# Side-chain recognition between an antibody Fv and a DUF2087 protein

The target was a DUF2087 domain-containing protein from Lactobacillaceae.

Target sequence: MTQGITAYLNDDGVLIQWPAKYHKKRDVIAYLASKFDSDKTYDEQDVNLVLRRWSDYADYPLLRRALVDFGLLTRDAYGRTYQLSSEVNSLEN

Starting Fv, with each chain numbered sequentially: VH: QVQLVQSGAEVKKPGASVKVSCKASGYTFTDYNMEWVRQAPRQGLEWMGEIFTYVGLTRLNQKFKDRVTMTRDTSTSTVYMELSSLRSEDTAVYYCARDDGDSSMAYWGQGTLVTVSS VL: DIVMTQTPLSLSVTPGQPASISCRSSQSFSDEEALLYFYWYLHKPGQPPQLLIYEVSKRASGVPDRFSGSGSGTDFTLKISRVEAEDVGVYYCMQVLRNPYTFGGGTKVEIK

In silico complex, binder last:
């Protein structure tokens, strides 16, 4: 049975569990990525603030790595700044 | 039963835009992402991009990034692909396909022929 | 872009005979990557493509057991143990390891 990502969120839309299955990880990470502004550059602490707002799952290094590995954030060569990948578009408006 | 029903065939002139719809039924729309794939005459299959239907984010093949827009309407369980600045080489059958996990595509729409001719 | 090279480009097969289709990737897959990111599709004329094989070797729902997949690294193979008339079409491998996702060039299978 395939379930949507809401099984991993509480009623406030906060991530409460990191999924075991890869495709669920991808969907959860896309959800977290949707909380980032496309026009903003983030340092590591700024990324952690977004993650703390939207995740009770507190392994932020894991979540940051997943955001980069799935191609949703890009990171500079020194790992100091992050931004939403140019391949990703938020077209909800 | 899962169904993906696409909009009908279109004939367009170069420079125009086309918007193809794909209406999903038989499952919870936001539980599965959607892929777009096309095939030009006598050519192979070409992936165009995907939309994460729950959040509305898209990932696009860079070849089409400046000309393709993918959107969805959760109230009608419909995804859309719009291709602008059409060229004759955009003549193709366009398919939507449900992402059943890890970008596997087990359920496909019937295809929409888009013909670009002067 | 990852290039997926299929051989042969076409096959003409006597019914009941085996067929083998090769797909070579320009980039190597780890075993785990192959299980997640490599597929085979069949495109019959007048129909949408259909998923044949996922996780390197697992048959999709409704796919007969005469189809089998194997491979690792850069080299993947689809075999049809006994080709039937319904197997006619163009076979594609596909990678979803890296954007853009790419298909192989296709292998056309026909009956003699």
């Amino acid at each position: 049975m395939t379930q949507g990502i809401t099984a991993y969120l509480n009623d406030d839309g906060v991530l409460i569990q990191w999924p075991a299955k890869y495709h669920k990880k991808r969907d959860v990470i896309a959800y977290l990525a949707s909380k980032f502004d496309s026009d903003k550059t983030y340092d590591e602490q700024d990324v952690n603030l977004v993650l703390r707002r939207w995740s009770d799952y507190a392994d932020y290094p894991l979540l940051r790595r997943a955001l980069v590995d799935f191609g949703l954030l890009t990171r500079d060569a020194y790992g100091r700044t992050y931004q939403l990948s140019s391949e990703v578009n938020s077209l909800e408006n | 039963q899962v169904q993906l029903v696409q909009s009908g065939a279109e004939v367009k002139k170069p420079g125009a835009s086309v918007k193809v719809s794909c209406k999903a039924s038989g499952y919870t729309f936001t539980d599965y992402n959607m892929e777009w794939v096309r095939q030009a005459p006598r050519q192979g299959l070409e992936w165009m991009g995907e939309i994460f239907t729950y959040v509305g984010l898209t990932r696009l093949n860079q070849k089409f990034k400046d000309r393709v827009t993918m959107t969805r309407d959760t109230s009608t369980s419909t995804v859309y692909m719009e291709l602008s600045s059409l060229r004759s080489e955009d003549t193709a059958v366009y398919y939507c396909a449900r992402d059943d996990g890890d970008s596997s595509m087990a359920y496909w729409g019937q295809g929409t022929l888009v013909t670009v001719s002067s | 872009d990852i290039v997926m090279t299929q051989t042969p480009l076409s096959l003409s097969v006597t019914p009941g005979q085996p067929a083998s289709i090769s797909c070579r990737s320009s980039q190597s897959f780890s075993d785990e990557e192959a299980l997640l990111y490599f597929y085979w599709y069949l495109h019959k004329p007048g129909q949408p493509p259909q998923l044949l094989i996922y996780e390197v070797s697992k048959r999709a729902s409704g796919v007969p057991d005469r189809f089998s997949g194997s491979g690792s690294g850069t080299d993947f193979t689809l075999k049809i143990s006994r080709v039937e008339a319904e197997d006619v079409g163009v076979y594609y491998c596909m990678q979803v390891l890296r954007n853009p996702y790419t298909f192989g060039g296709g292998t056309k299978v026909e009956i003699k």

All structures and binding changes described here were predicted by computation, not observed in experiments.

## Heavy CDR3 and target Lys24

The first design carried heavy G101D, and predicted binding was stronger. Glycine had only grazed target His23. Aspartate formed a salt bridge with target Lys24, hydrogen-bonded to Thr2, lay against Lys21 and bonded through its backbone to His23. An acid probably suited this lysine-rich patch, although the light chain lost some contact with target Tyr22. This became the working design.

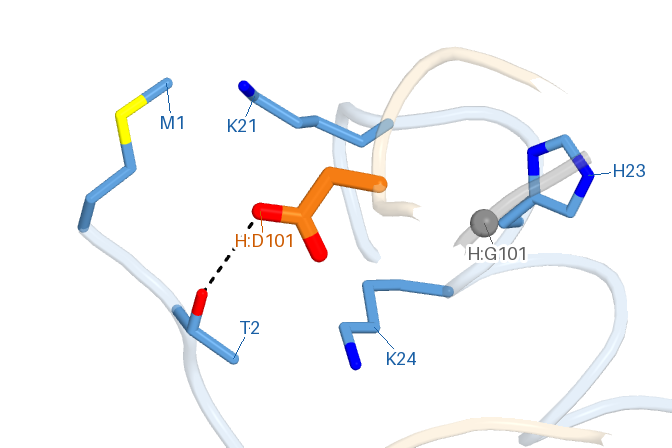
Heavy G101D near target Thr2, Lys21, His23 and Lys24, with the old side chain gray, the new one orange and target residues blue. Throughout, dashed lines are the polar contacts of just the one model drawn; some don't hold up in repeat predictions, and the text doesn't count them.

## The CDR1 loops and the target's tyrosines

Light L36Q, in CDR1, left predicted binding about the same. Leucine had no steady contact in the working design, and glutamine only brushed target Tyr22, so little seemed to be at stake. The change was not kept.

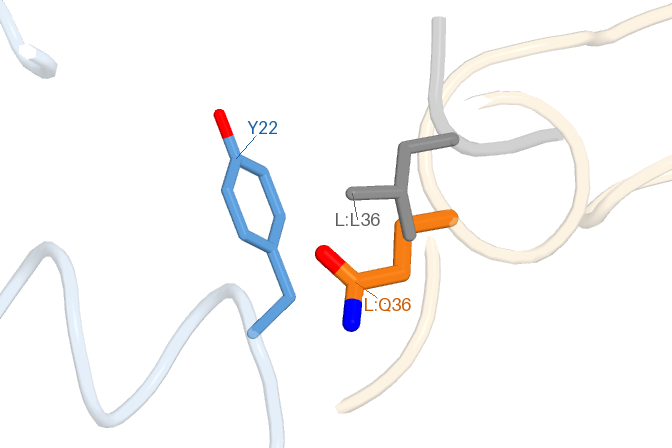
Light L36Q beside target Tyr22.

Heavy Y54F, in CDR2, was predicted to be harmless but was not adopted. Both rings rested against target Ile5, Thr6 and Tyr31, suggesting that this contact did not need the hydroxyl.

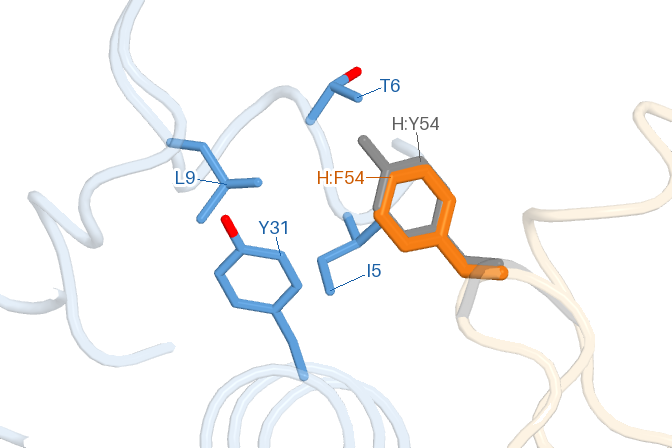
Heavy Y54F among target Ile5, Thr6, Leu9 and Tyr31.

With heavy N33S/D100Y, the modelled interaction was essentially unchanged. In CDR1, serine preserved asparagine's hydrogen bond to target Asp27. In CDR3, tyrosine bonded to target Thr2, whereas aspartate had scarcely reached His23. The new bond brought no evident net benefit, and neither change was retained.

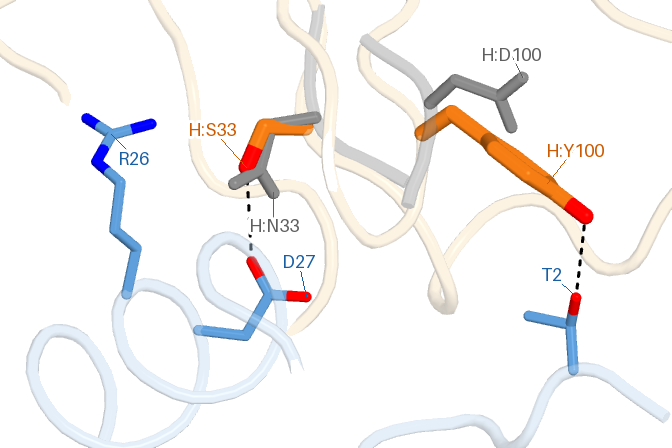
Heavy N33S/D100Y with target Thr2, Arg26 and Asp27.

## Charge and packing in heavy CDR2 and CDR3

Heavy E50D/D101L was predicted to destabilize the complex and was dropped. The shorter acid at position 50 lost the salt bridge to target Arg26. Leucine at 101 lay against target Lys21 and Lys24 but gave up aspartate's salt bridge and hydrogen bonds. Either loss of charge pairing could have been responsible.

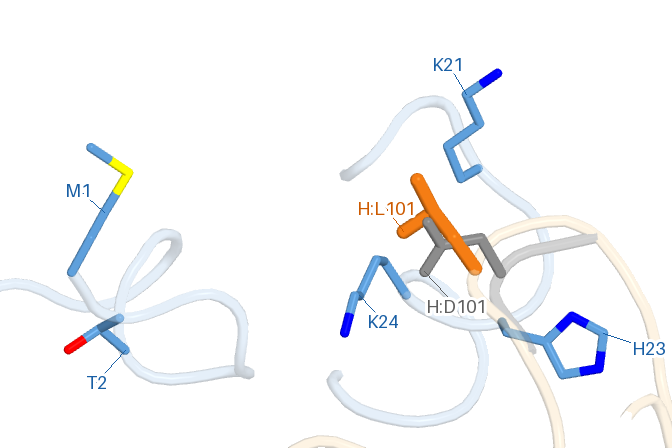
Heavy D101L near target Thr2, Lys21, His23 and Lys24.

Pairing heavy Y54F with light N99V made little difference to predicted binding. Phenylalanine again kept the ring contacts with target Ile5, Thr6 and Tyr31. Valine, in light CDR3, stayed against target Glu87 without asparagine's hydrogen bond, which therefore appeared dispensable. The working design stood.

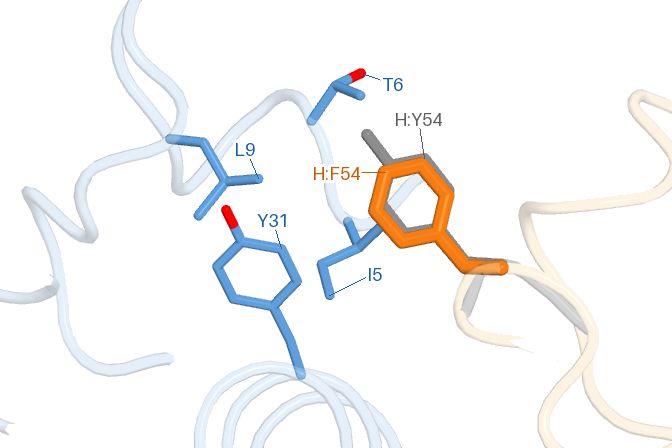
Heavy Y54F beside target Ile5, Thr6, Leu9 and Tyr31.

The modelled interaction got weaker with heavy L57F/S104A, and the pair was set aside. Phenylalanine kept leucine's contacts with target Ala33, Ser34 and Val88 and added Ser90. Alanine lost serine's hydrogen bond to target His23, although light Tyr39 gained one. A backbone bond between heavy Leu60 and target Glu87 also disappeared. The cost may have come from the added bulk or the missing hydroxyl.

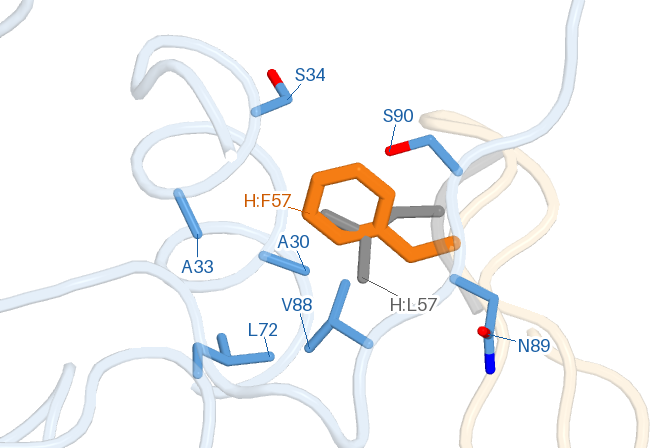
Heavy L57F with target Ala33, Ser34, Val88 and Ser90.

Heavy D101E with light Y37N was predicted to be neutral and was not carried forward. Glutamate lay against target Lys24 without aspartate's salt bridge or hydrogen bonds. Asparagine largely gave up tyrosine's contact with target Tyr22, which light Leu36 now met. Negative charge near the lysines may have mattered more than exact bonding geometry.

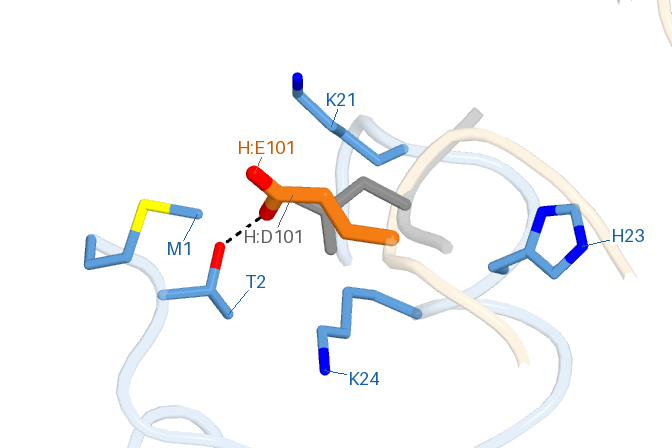
Heavy D101E near target Thr2, Lys21, His23 and Lys24.

For heavy T58I/D101Y, predicted binding was much weaker. Isoleucine kept the backbone pairing with target Asn89 but replaced threonine's side-chain hydrogen bond with packing. Tyrosine rested on target Thr2 and Lys24 with none of aspartate's polar bonds, and heavy Leu60 lost its backbone bond to target Glu87. Removing the charge plausibly contributed, though its effect was not isolated. Both changes were discarded.

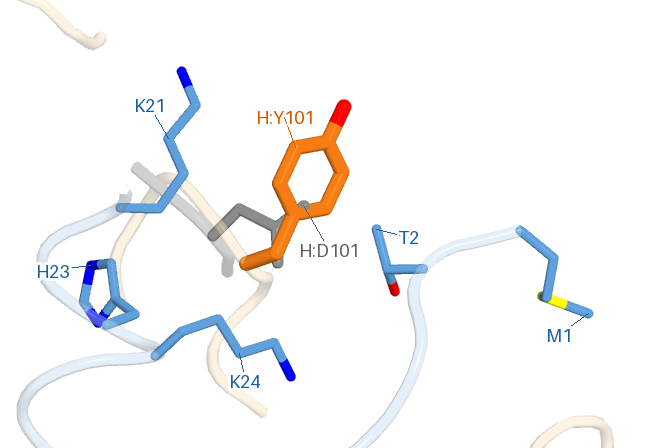
Heavy D101Y near target Thr2, Lys21, His23 and Lys24.

## Around target Arg26

Light Y37T/V96D was predicted to stabilize the complex. Threonine kept tyrosine's contact with target Tyr22. In CDR3, valine had lacked a steady partner, whereas aspartate hydrogen-bonded to target His23 and engaged Arg26 through a salt bridge and a backbone bond. Light Glu33 also paired with target Lys25, while heavy Glu50 lost its bridge to target Arg26. The new acid seemed the likelier contributor, but the changes were only tested together. Both entered the working design.

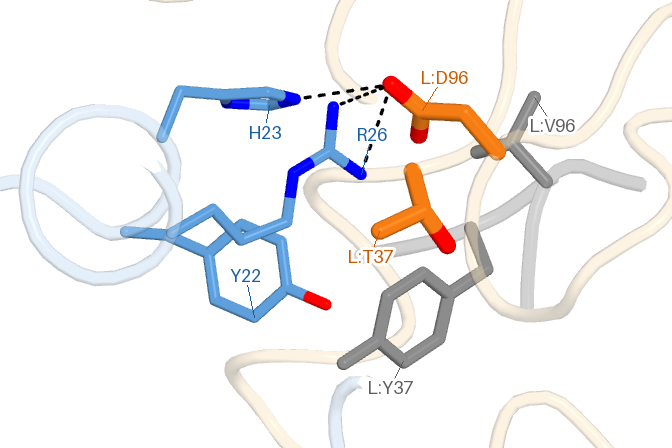
Light Y37T/V96D with target Tyr22, His23 and Arg26.

Heavy L57R/R59Y, in CDR2, weakened the modelled interaction and was not kept. Arginine at 57 met target Leu72 and Leu91 instead of Ala33, Ser34 and Val88. Tyrosine at 59 lay against target Arg26, giving up a hydrogen bond to the Phe70 backbone and contacts with Leu72 and Val88. The whole binder shifted, making the cost hard to assign.

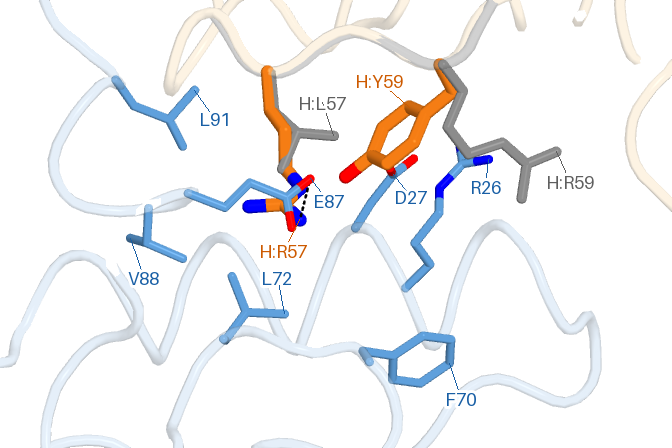
Heavy L57R/R59Y near target Arg26, Phe70, Leu72, Val88 and Leu91, with the old binder superposed on the new pose.

## Target Tyr22 and the neighboring lysines

Predicted binding held level when heavy S104F was combined with light L36F. Heavy position 104 remained at the fringe of target Arg26, and the light-chain ring took over leucine's contact with target Tyr22. A new salt bridge from heavy Asp102 to target Lys21 may have offset the one lost between light Glu33 and target Lys25. Neither change was adopted.

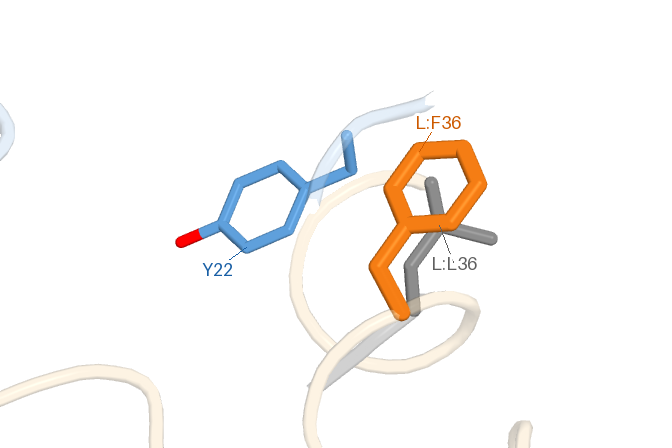
Light L36F beside target Tyr22.

Heavy G56S/D101N was predicted to be harmful, so the working design stayed. Serine gained packing and a backbone bond with target Leu91, which glycine had only skimmed. Asparagine remained against target Lys24 but replaced the salt bridge with a hydrogen bond. Because asparagine is nearly aspartate's size, this pointed to charge, although losing glycine's flexibility could also have mattered.

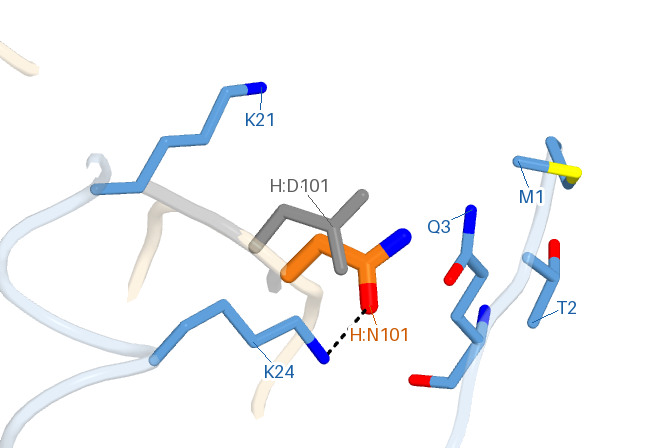
Heavy D101N near target Thr2, Gln3, Lys21 and Lys24.

Heavy D102L with light T37W made the modelled interaction far weaker and was rejected. Aspartate had hardly touched target His23, while leucine settled against Lys21. Tryptophan extended threonine's contact with target Tyr22 to His23 and Phe70, but light Glu33 lost its bridge to target Lys25. The extra packing apparently could not make up for removing an acid, crowding the site, or both.

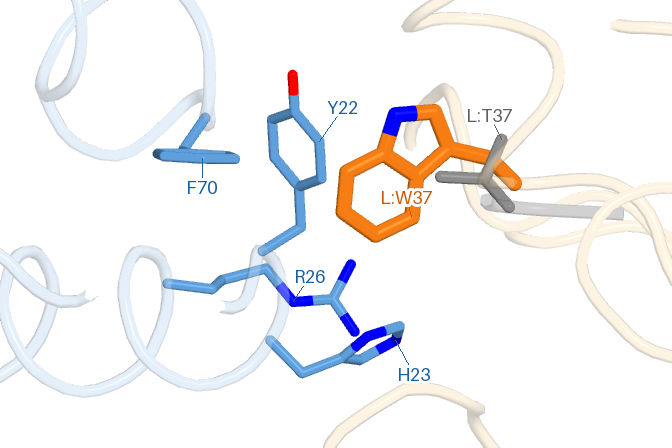
Light T37W among target Tyr22, His23, Arg26 and Phe70.

## Target Thr2 and Glu87

Heavy Y32S with light N99A was predicted to be helpful, and both changes were kept. Heavy Tyr32, in CDR1, had packed against and hydrogen-bonded to target Thr2, as light Asn99 had with target Glu87. Their smaller replacements barely reached those partners, so the direct contacts did not explain the gain. Neighbors may have settled more favorably: heavy Arg98 now bonded to target Thr2, and target Arg26 gained packing from heavy Phe52 and a salt bridge with heavy Asp99.

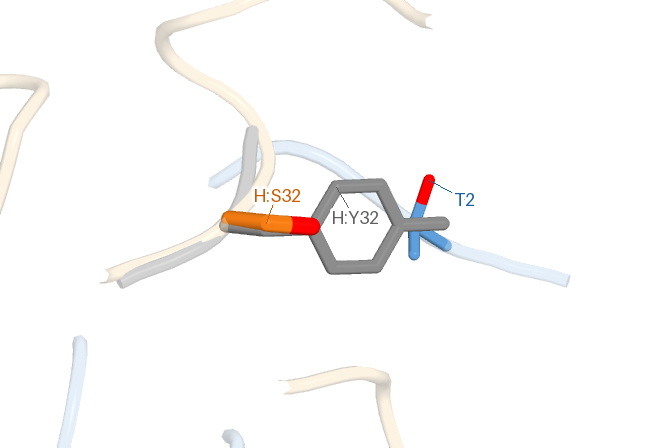
Heavy Y32S beside target Thr2.

## The whole interface

The best design combined heavy Y32S/G101D with light Y37T/V96D/N99A. Its predicted binding was far stronger than that of the start, and its interface was modelled with confidence.

Final sequences: VH: QVQLVQSGAEVKKPGASVKVSCKASGYTFTDSNMEWVRQAPRQGLEWMGEIFTYVGLTRLNQKFKDRVTMTRDTSTSTVYMELSSLRSEDTAVYYCARDDDDSSMAYWGQGTLVTVSS VL: DIVMTQTPLSLSVTPGQPASISCRSSQSFSDEEALLTFYWYLHKPGQPPQLLIYEVSKRASGVPDRFSGSGSGTDFTLKISRVEAEDVGVYYCMQDLRAPYTFGGGTKVEIK

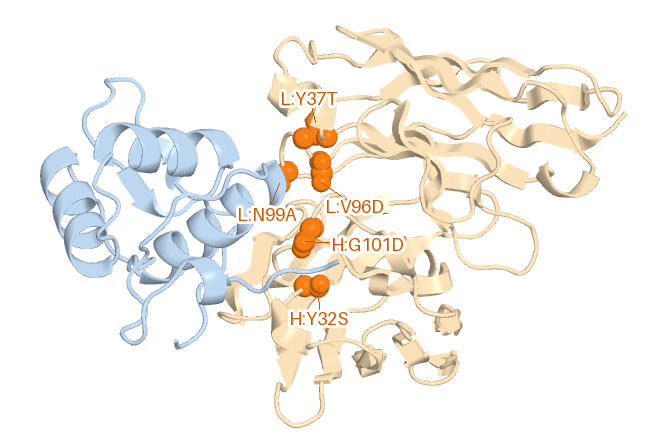
The whole final complex, with the target pale blue, the binder pale orange and side chains that differ from the start as orange spheres.

The predictions favored acids facing the target's basic stretch from Lys21 to Arg26. Heavy Asp101 paired with target Lys24, heavy Asp102 with Lys21, light Glu33 with Lys25, and both heavy Asp99 and light Asp96 with Arg26. The evidence was clearest at heavy 101, where aspartate helped on its own and glutamate was tolerated in a paired change.

Elsewhere, the favored designs had an aromatic ring at heavy 54 against target Ile5, Thr6 and Tyr31, leucine at heavy 57 against target Ser34 and Val88, and a small polar residue at heavy 33 for target Asp27. Backbone bonds joined heavy 58 and 60 to target Asn89 and Glu87, and small side chains sufficed at heavy 32 and light 37 and 99.

The predictions disfavored designs that removed the charge at heavy 101 or 102, shortened heavy Glu50, put phenylalanine or arginine at heavy 57, or put tryptophan at light 37, although each was tested alongside another change. Overall, they rewarded complementary charge more consistently than added bulk.